# Reading a minibinder's interface with a YfbU family protein

An arginine projects from a helix of the target, a YfbU family protein from Acinetobacter, offering a positive charge and several hydrogen bond donors. It shares the site with a second arginine, some aromatic side chains and a loop rich in glutamate.

Target sequence: MSNLKNLTDTERLILANQYELLSKLAESEYETEYFLRVSKQLKDGHKWLYQQIFDSIGENLDDESANFVVNVLSLHRALLNSYEQLKVKNQLKKADVTFKGFDGNNEGELMYFAEALGDAGRFSEVIESGELNSHFPMTSKYQKMLTKWKELEQEYELSEDQILQIIGD

Starting minibinder, 87 residues: SSPEEREFREKAKNFIFLVHQLADSKEEREEARQIRLAVKSEDEGELRAAFEKYMRDVPLDEGDRSQIRSAYNDAREALRRAKAARQ

The two are predicted to dock like this:
């Protein structure tokens, strides 16, 4: 436990009652004993011990990172929609407009959020037709693409030339 | 273009962007497309009908509903002002 969180008396009471309820719903004796032990630690004010309830809680993804991922997926929705509506596809292949994901090693928080969006049923056609792990940093490229899309008024029906301008190279 | 036309384009763009972002099924994306077509037609009745259908069919939390309703009202009022300025 590297950082002790402070709980109010009210928060401790609520959590202690929640853990007592969880003990009544537990399917094993081991879980029942664990939940009752945590409930008692909260009631008795044993802060060092009950800090372990936070071990499974990650930090919130910051708003800018979340909005960035959503905007990248929205852009790929527009790109896929526009590609499928083109009557003639002279210079584009579907792979050019599919979502490539994020680098699992260096952009892991973004990758996991995109996965969570897909699990929640958001942007499913973009994520399912693409990849979650690009294996290379993508943030700089996606930012350039978003900038160009904004210059093109964030249209959802783009010409082949406009798609080429957005995806670059 | 006039200030009113620029405002209509800007409000309409925001409204269209938002409804597409929140439409996840193929059917919901088609309804977002119908909103875009209604904006381009500049027909307030078509815009209202498309907006109301979208609000019925797309699952939205209260924050999203409020945001979309505000964007719709802004786009509708900007359209009215742009039409008035053309006379």
């Amino acid at each position: 436990m590297s950082n002790l969180k402070n709980l109010t008396d009210t928060e401790r009471l609520i959590l202690a009652n929640q853990y007592e309820l969880l003990s009544k719903l537990a399917e094993s004796e081991y879980e029942t004993e664990y939940f009752l032990r945590v409930s008692k630690q909260l009631k008795d004010g044993h802060k060092w011990l009950y800090q372990q309830i936070f071990d499974s809680i990650g930090e919130n993804l910051d708003d800018e990172s979340a909005n960035f991922v959503v905007n990248v997926l929205s852009l790929h929705r527009a790109l896929l929609n526009s590609y499928e509506q083109l009557k003639v596809k002279n210079q584009l292949k579907k792979a050019d407009v599919t979502f490539k994901g994020f680098d699992g090693n260096n952009e892991g928080e973004l990758m996991y959020f995109a996965e969570a969006l897909g699990d929640a049923g958001r942007f499913s056609e973009v994520i399912e037709s693409g990849e979650l792990n690009s294996h290379f940093p993508m943030t700089s490229k996606y930012q350039k693409m978003l900038t160009k899309w904004k210059e093109l008024e964030q249209e959802y029906e783009l010409s082949e030339d406009q798609i080429l301008q957005i995806i670059g190279d | 273009s006039s200030p009113e036309e620029r405002e209509f384009r800007e409000k309409a763009k925001n409204f269209i962007f938002l409804v597409h972002q929140l439409a996840d099924s193929k059917e919901e994306r088609e309804e977002a497309r119908q909103i875009r077509l209604a904006v381009k037609s500049e027909d307030e009745g078509e815009l209202r009908a498309a907006f109301e259908k979208y609000m019925r069919d797309v699952p939205l939390d209260e924050g999203d509903r409020s945001q979309i309703r505000s964007a719709y009202n802004d786009a509708r009022e900007a359209l009215r002002r742009a039409k008035a300025a053309r006379q």

That arginine is the target's Arg77. In the starting design, both it and target Arg122 form salt bridges with binder Asp24, which sits in the loop between the binder's first two helices. All structures and effects on binding here are computed from a model of the interface, and none is measured. Each mutant is built on and compared with the baseline, the best design so far.

## Mutant 1: H20I, A23Y, R36N

Is this set of replacements affinity-enhancing, affinity-reducing or neutral?

Result: Predicted to be strongly affinity-reducing. In the baseline, the binder's His20 and Ala23 make backbone hydrogen bonds to target Arg77, His20 rests against target Tyr156, and Arg36 on helix 2 pairs with target Glu157. The mutant cannot be placed reliably, so its contacts are unknown.

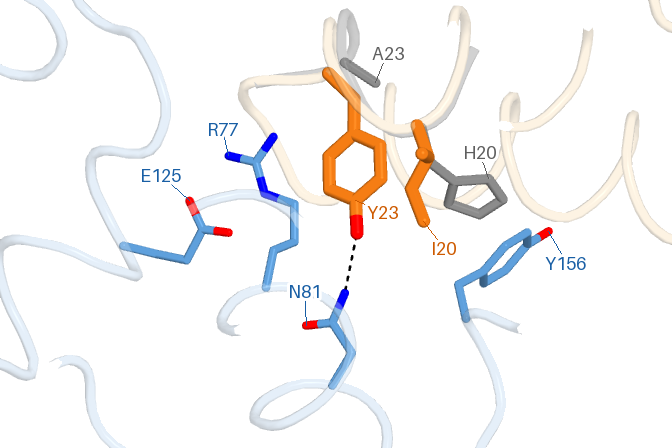
H20I and A23Y, with old side chains in gray, new ones in orange, and target Arg77, Asn81, Glu125 and Tyr156 in blue. The close-ups each come from a single predicted structure, whose polar contacts are dashed; the description keeps to bonds found in a majority of the models.

## Mutant 2: A23M, D24T

Suppose you are deciding whether to order this mutant. Should it bind better or worse than the baseline?

Result: Worse; predicted binding drops. Both replacements lie in the binder's loop, and no dependable pose emerges. Threonine lacks the charge with which Asp24 engages the target's two arginines, while methionine may crowd the turn.

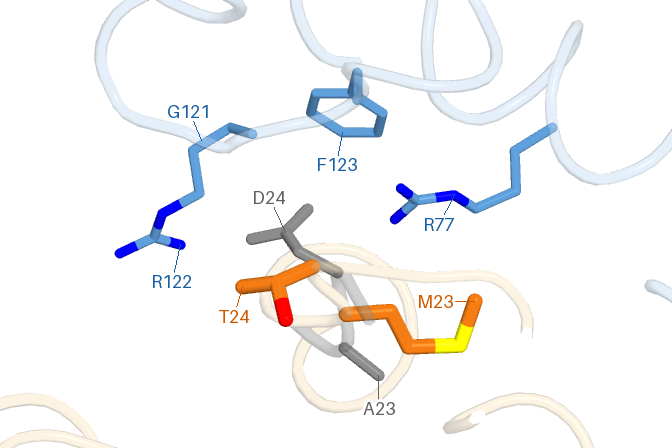
D24T and A23M with target Arg77, Arg122 and Phe123.

## Mutant 3: H20L, L22V

Can you tell whether these helix 1 replacements damage the interface?

Result: Yes, binding is expected to suffer greatly. Binder Leu22 only grazes target Arg122, whereas His20 engages target Arg77 and Tyr156. That makes position 20 the likelier cause, though the model offers no trustworthy complex in which to check.

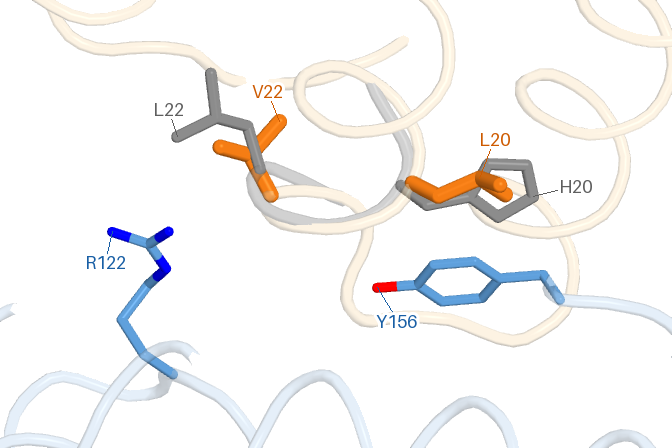
H20L and L22V with target Arg122 and Tyr156.

## Mutant 4: H20N, L22Q, R33K

Do these replacements improve recognition of the target?

Result: Yes, predicted recognition improves greatly, and all three enter the baseline. Binder Asn20 keeps the backbone hydrogen bond to target Arg77 and the packing against target Tyr156, which the binder's Ile16 and Arg36 now join. Perhaps the smaller asparagine lets them settle around that ring, but its effect is not isolated.

Binder Gln22 stays peripheral, and Lys33 gives up the salt bridge that Arg33 made with target Glu157. The gain also comes despite lost packing of binder Phe17 on target Gln154 and of binder Arg29 on target Arg77.

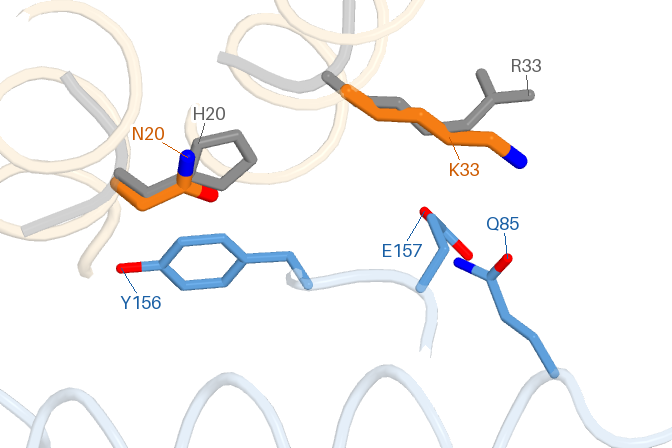
H20N and R33K with target Gln85, Tyr156 and Glu157.

## Mutant 5: F17L, D24Y, R29Y

How would you classify this trio: enhancing, reducing or neutral for affinity?

Result: Reducing, by a large predicted margin. Binder Phe17 on helix 1 lies against target Ser74 and Trp149, but leucine merely brushes target Gln154. Binder Tyr24 makes backbone hydrogen bonds but loses both salt bridges. On helix 2, Tyr29 trades a salt bridge with target Glu125 for packing against Arg77 and Tyr156. The pose shifts, and the new packing apparently cannot repay the losses.

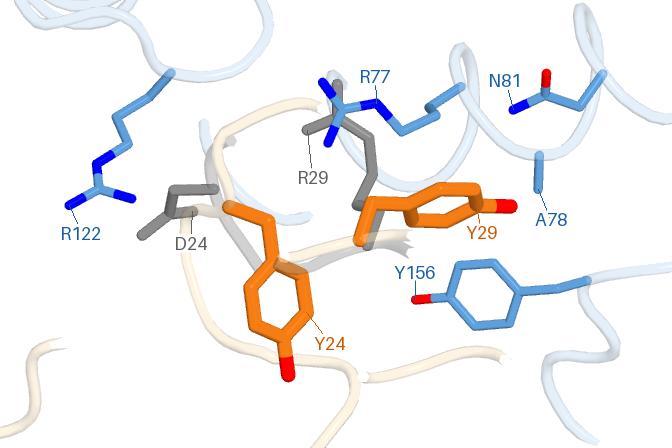
D24Y and R29Y with target Arg77, Arg122 and Tyr156, the old binder laid onto the new pose.

## Mutant 6: D24E, K33L

If you ordered this mutant, would you expect better or worse binding than the baseline's?

Result: Much worse; computed binding drops sharply. The contacts do not readily explain so large a fall. Binder Glu24 keeps the aspartate's interactions, and position 33 remains marginal. One possible cost is that the longer acid comes close to the like charge of target Glu125.

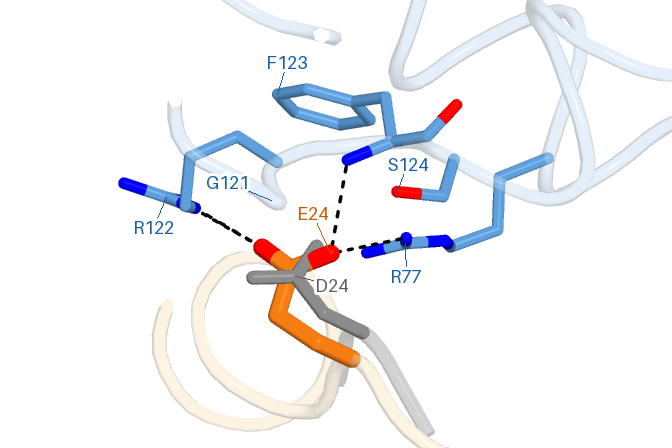
D24E with target Arg77, Arg122 and Phe123.

## Mutant 7: Q21M, Q22H

Does this pair at the end of helix 1 harm the interface?

Result: No, binding is predicted to benefit, and both replacements join the baseline. Like the glutamine before it, binder Met21 touches target Val70 and makes backbone hydrogen bonds to target Arg77 and Arg122. A nonpolar side chain plausibly suits the valine better. Binder His22 hardly reaches Arg122, though it may still contribute, and binder Arg29 regains its packing against Arg77.

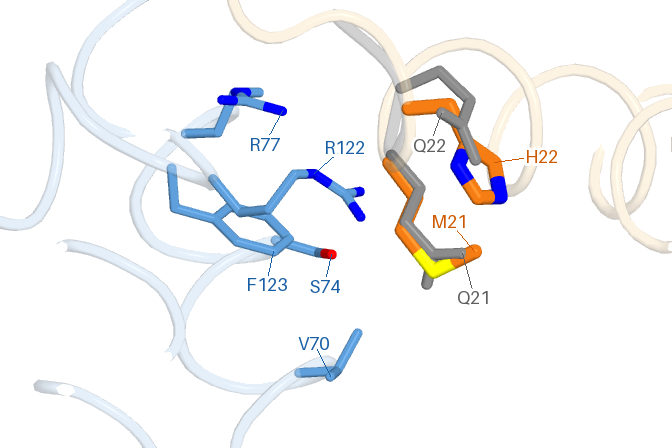
Q21M and Q22H with target Val70, Arg77 and Arg122.

## Mutant 8: I16P, M21Q

Is the target recognized better with these two replacements?

Result: No, modelled recognition worsens greatly. Binder Pro16 loses the isoleucine's contact with target Tyr156, and the neighbouring Phe17 slips from target Ser74 to Gln154. Binder Gln21 keeps the methionine's partners. Proline lacks the backbone NH that a helix needs, so a distorted helix 1 is a reasonable suspect, although the return to glutamine may add to the cost.

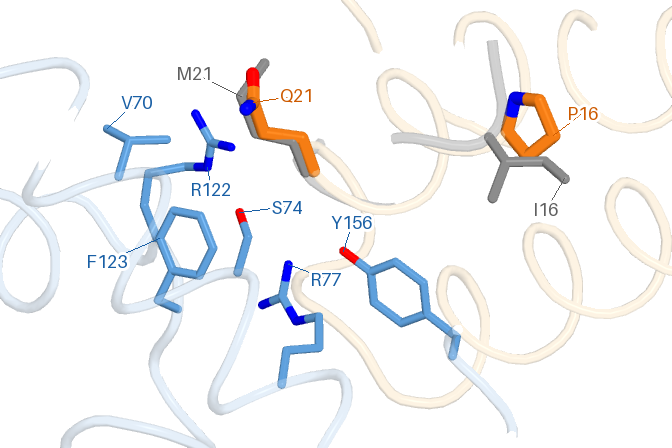
M21Q and I16P with target Val70, Arg77, Arg122 and Tyr156.

## Mutant 9: K13I, K33R

Does this pair count as affinity-enhancing, affinity-reducing or neutral?

Result: Affinity-enhancing in the prediction, so this mutant becomes the baseline. Binder Ile13 loses the lysine's salt bridge with target Glu153 but still lies against Glu153 and Gln154, and binder Arg9 now packs against Glu153 too. Position 33 remains at the fringe. A salt bridge may be dispensable when another basic residue, a helical turn away, can serve the same acid.

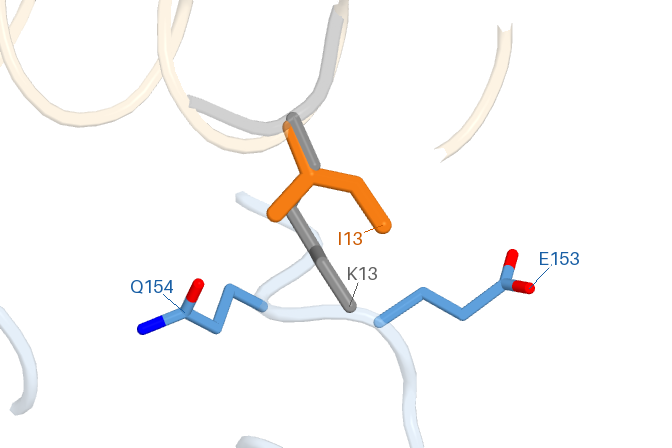
K13I with target Glu153 and Gln154.

## Mutant 10: D24A, R36E

As a candidate to order, does this mutant promise better or worse binding?

Result: Far worse, by prediction. No credible pose is found. Alanine removes the binder's charge partner for target Arg77 and Arg122, while glutamate puts an acid where binder Arg36 paired with target Glu157. Either change could upset the match of charges.

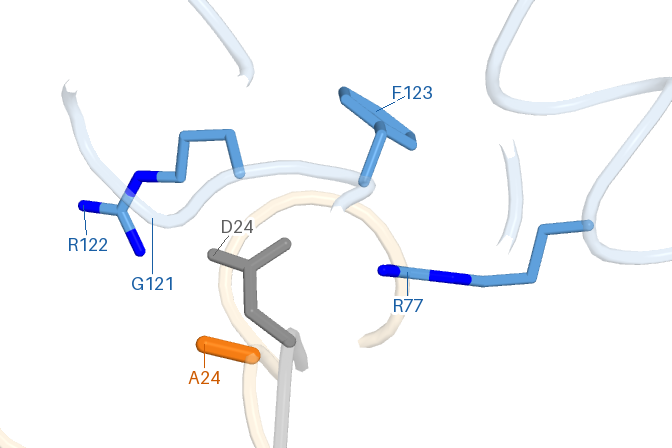
D24A with target Arg77, Arg122 and Phe123.

## Mutant 11: A23Q, R36L

Would you say these replacements damage the interface?

Result: Yes, predicted binding suffers badly. The binder's placement becomes uncertain. Leucine cannot reproduce the salt bridge from binder Arg36 to target Glu157, and glutamine adds bulk where binder Ala23 brings its backbone up to target Arg77. Both may matter.

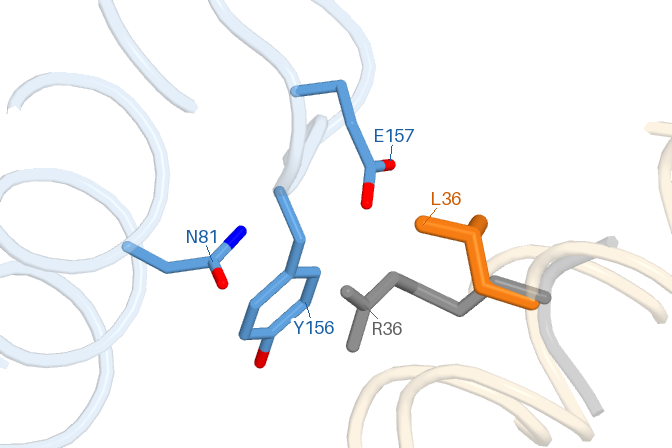
R36L with target Asn81, Tyr156 and Glu157, the mutant laid onto the earlier design's pose.

## Mutant 12: R9K, M21D, H22W

Do these helix 1 replacements confer better recognition?

Result: No, predicted recognition worsens. Binder Lys9 preserves the contacts with target Glu153, and binder Trp22 gains packing against target Arg122. Binder Asp21 keeps the backbone hydrogen bonds and leaves target Val70, instead hydrogen bonding to Ser74 and touching Phe123. New contacts need not mean a better design: stripping water from an aspartate may cost more than they return.

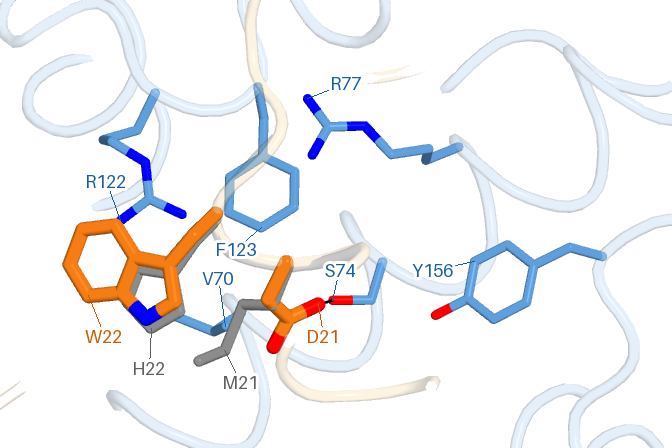
M21D and H22W with target Val70, Ser74, Arg122 and Phe123.

## Mutant 13: I16E, H22S

Would you class this pair as raising affinity, lowering it or leaving it alone?

Result: Lowering it steeply, according to the model. The mutant has no well-defined pose. Binder His22 has little contact to lose, whereas Ile16 supplies a nonpolar surface for target Tyr156, a role that a charged glutamate probably fills poorly.

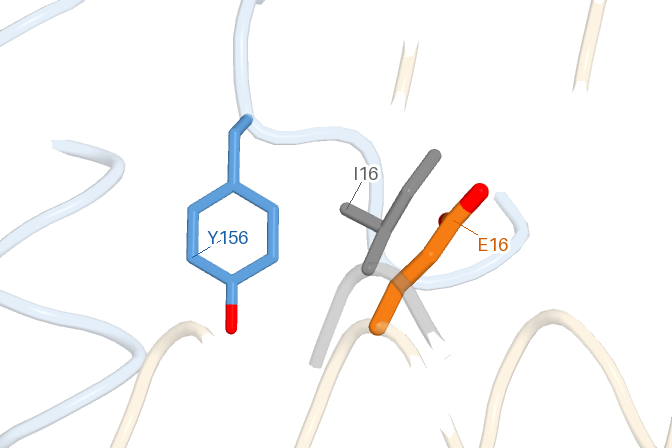
I16E with target Tyr156.

## Mutant 14: R9Y, I13N, D24Y

Before placing an order, would you rank this mutant's binding above or below the baseline's?

Result: Far below; predicted binding falls away. The binder gives up the charges that pair Arg9 with target Glu153 and Asp24 with the target's arginines, along with the isoleucine lying against target Glu153 and Gln154. With three replacements and no reliable structure, the blame cannot be divided.

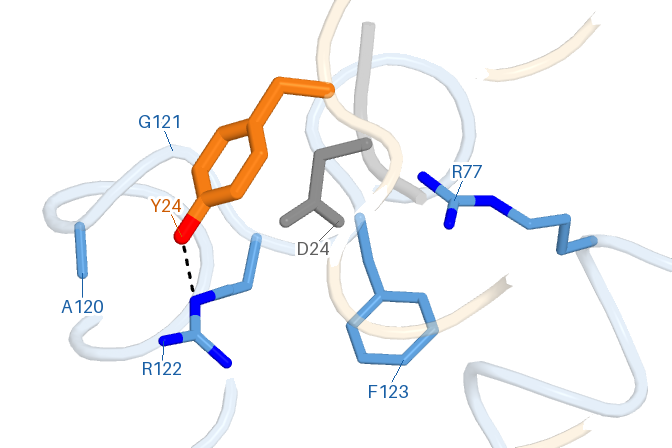
D24Y with target Arg77, Arg122 and Phe123.

## Mutant 15: D24W, R33Y, K40Y

Do these three aromatic replacements hurt the interface?

Result: Yes, binding is predicted to suffer heavily. In the baseline, Lys40 on binder helix 2 forms salt bridges with target Glu155 and Glu157. Neutral rings can replace neither these nor the bridges from binder Asp24, which may be why the model cannot dock the mutant with confidence.

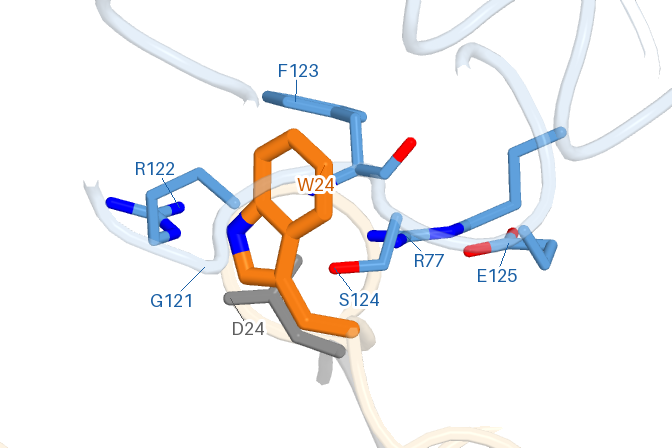
D24W with target Arg77, Arg122 and Glu125, the mutant laid onto the earlier design's pose.

## Mutant 16: R9Y, F17Y, R36Y

Does recognition improve with tyrosine at all three positions?

Result: No, computed recognition is much poorer. The binder loses two arginines that face the target's acidic loop, and the hydroxyl added to binder Phe17 may fit badly beside target Ser74 and Trp149. These remain inferences, since the bound arrangement is unresolved.

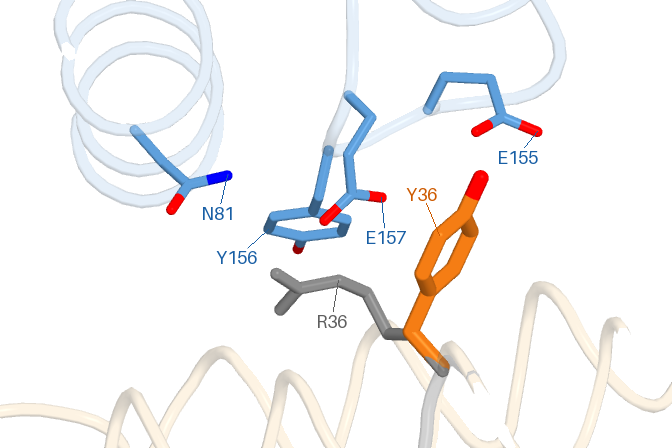
R36Y with target Glu155, Tyr156 and Glu157, the mutant laid onto the earlier design's pose.

## Mutant 17: F17N, A23L

Which label fits this pair: affinity-enhancing, affinity-reducing or neutral?

Result: Affinity-reducing, with a large predicted loss. Asparagine removes the binder ring that meets target Trp149, and leucine enlarges binder position 23. As with tyrosine, methionine and glutamine there, no convincing pose results, which suggests that the turn has little spare room.

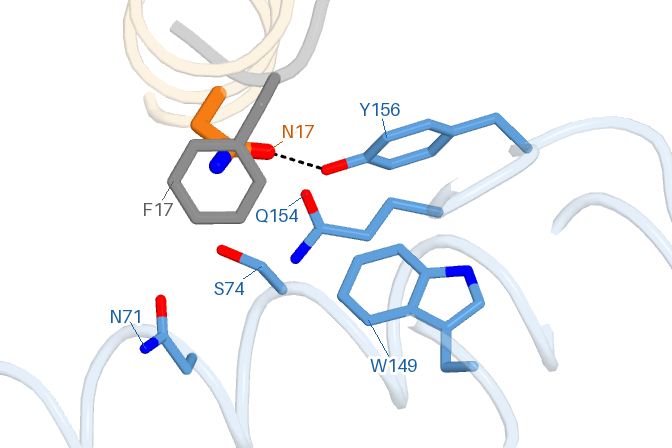
F17N with target Ser74, Trp149 and Gln154.

## Mutant 18: R9K, N20I

Would ordering this mutant get you a better or worse binder than the baseline?

Result: Much worse; expected binding drops steeply. The model settles on no clear complex. Binder Lys9 keeps its contacts with target Glu153 in mutant 12, so suspicion falls on Ile20. Its branched, nonpolar side chain may not fit where asparagine meets target Arg77 and Tyr156.

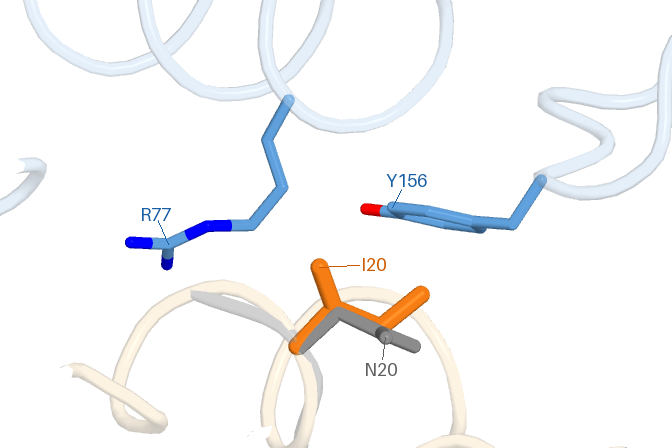
N20I with target Arg77 and Tyr156, the mutant laid onto the earlier design's pose.

## The design with K13I, H20N, Q21M and L22H

Mutant 9 is the best design overall, with a confidently predicted interface that ranks far above the starting one. It differs from the start at four positions, since position 33 has returned to arginine.

Final sequence: SSPEEREFREKAINFIFLVNMHADSKEEREEARQIRLAVKSEDEGELRAAFEKYMRDVPLDEGDRSQIRSAYNDAREALRRAKAARQ

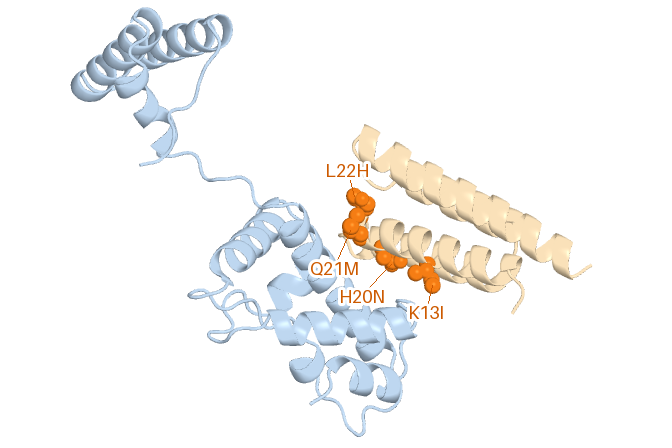
The whole final complex, with the target in pale blue, the binder in pale orange and the side chains that differ from the start as orange spheres.

## What this target wants from a binder

Every mutant combines replacements, so preferences at single positions are inferred. The predictions favor a binder that surrounds target Arg77 with backbone hydrogen bonds from positions 20, 21 and 23, while Asp24 bridges target Arg77 and Arg122. A small polar asparagine does best at position 20, and alanine at 23.

Along binder helix 1, they favor nonpolar packing: Ile13 against target Glu153 and Gln154, Ile16 against target Tyr156, Phe17 against target Ser74 and Trp149, and Met21 against target Val70. The target's acidic loop is best met by basic side chains, with binder Arg9 at Glu153, Arg36 at Glu157, and Lys40 at Glu155 and Glu157. Binder positions 22 and 33 make little direct contact in the best design.

The predictions argue against replacing the binder's Asp24, even with glutamate, and against enlarging Ala23, exchanging Phe17 or removing the positive charge at 36. They also disfavor isoleucine or leucine at 20, proline at 16, and acids at the packing positions 16 and 21.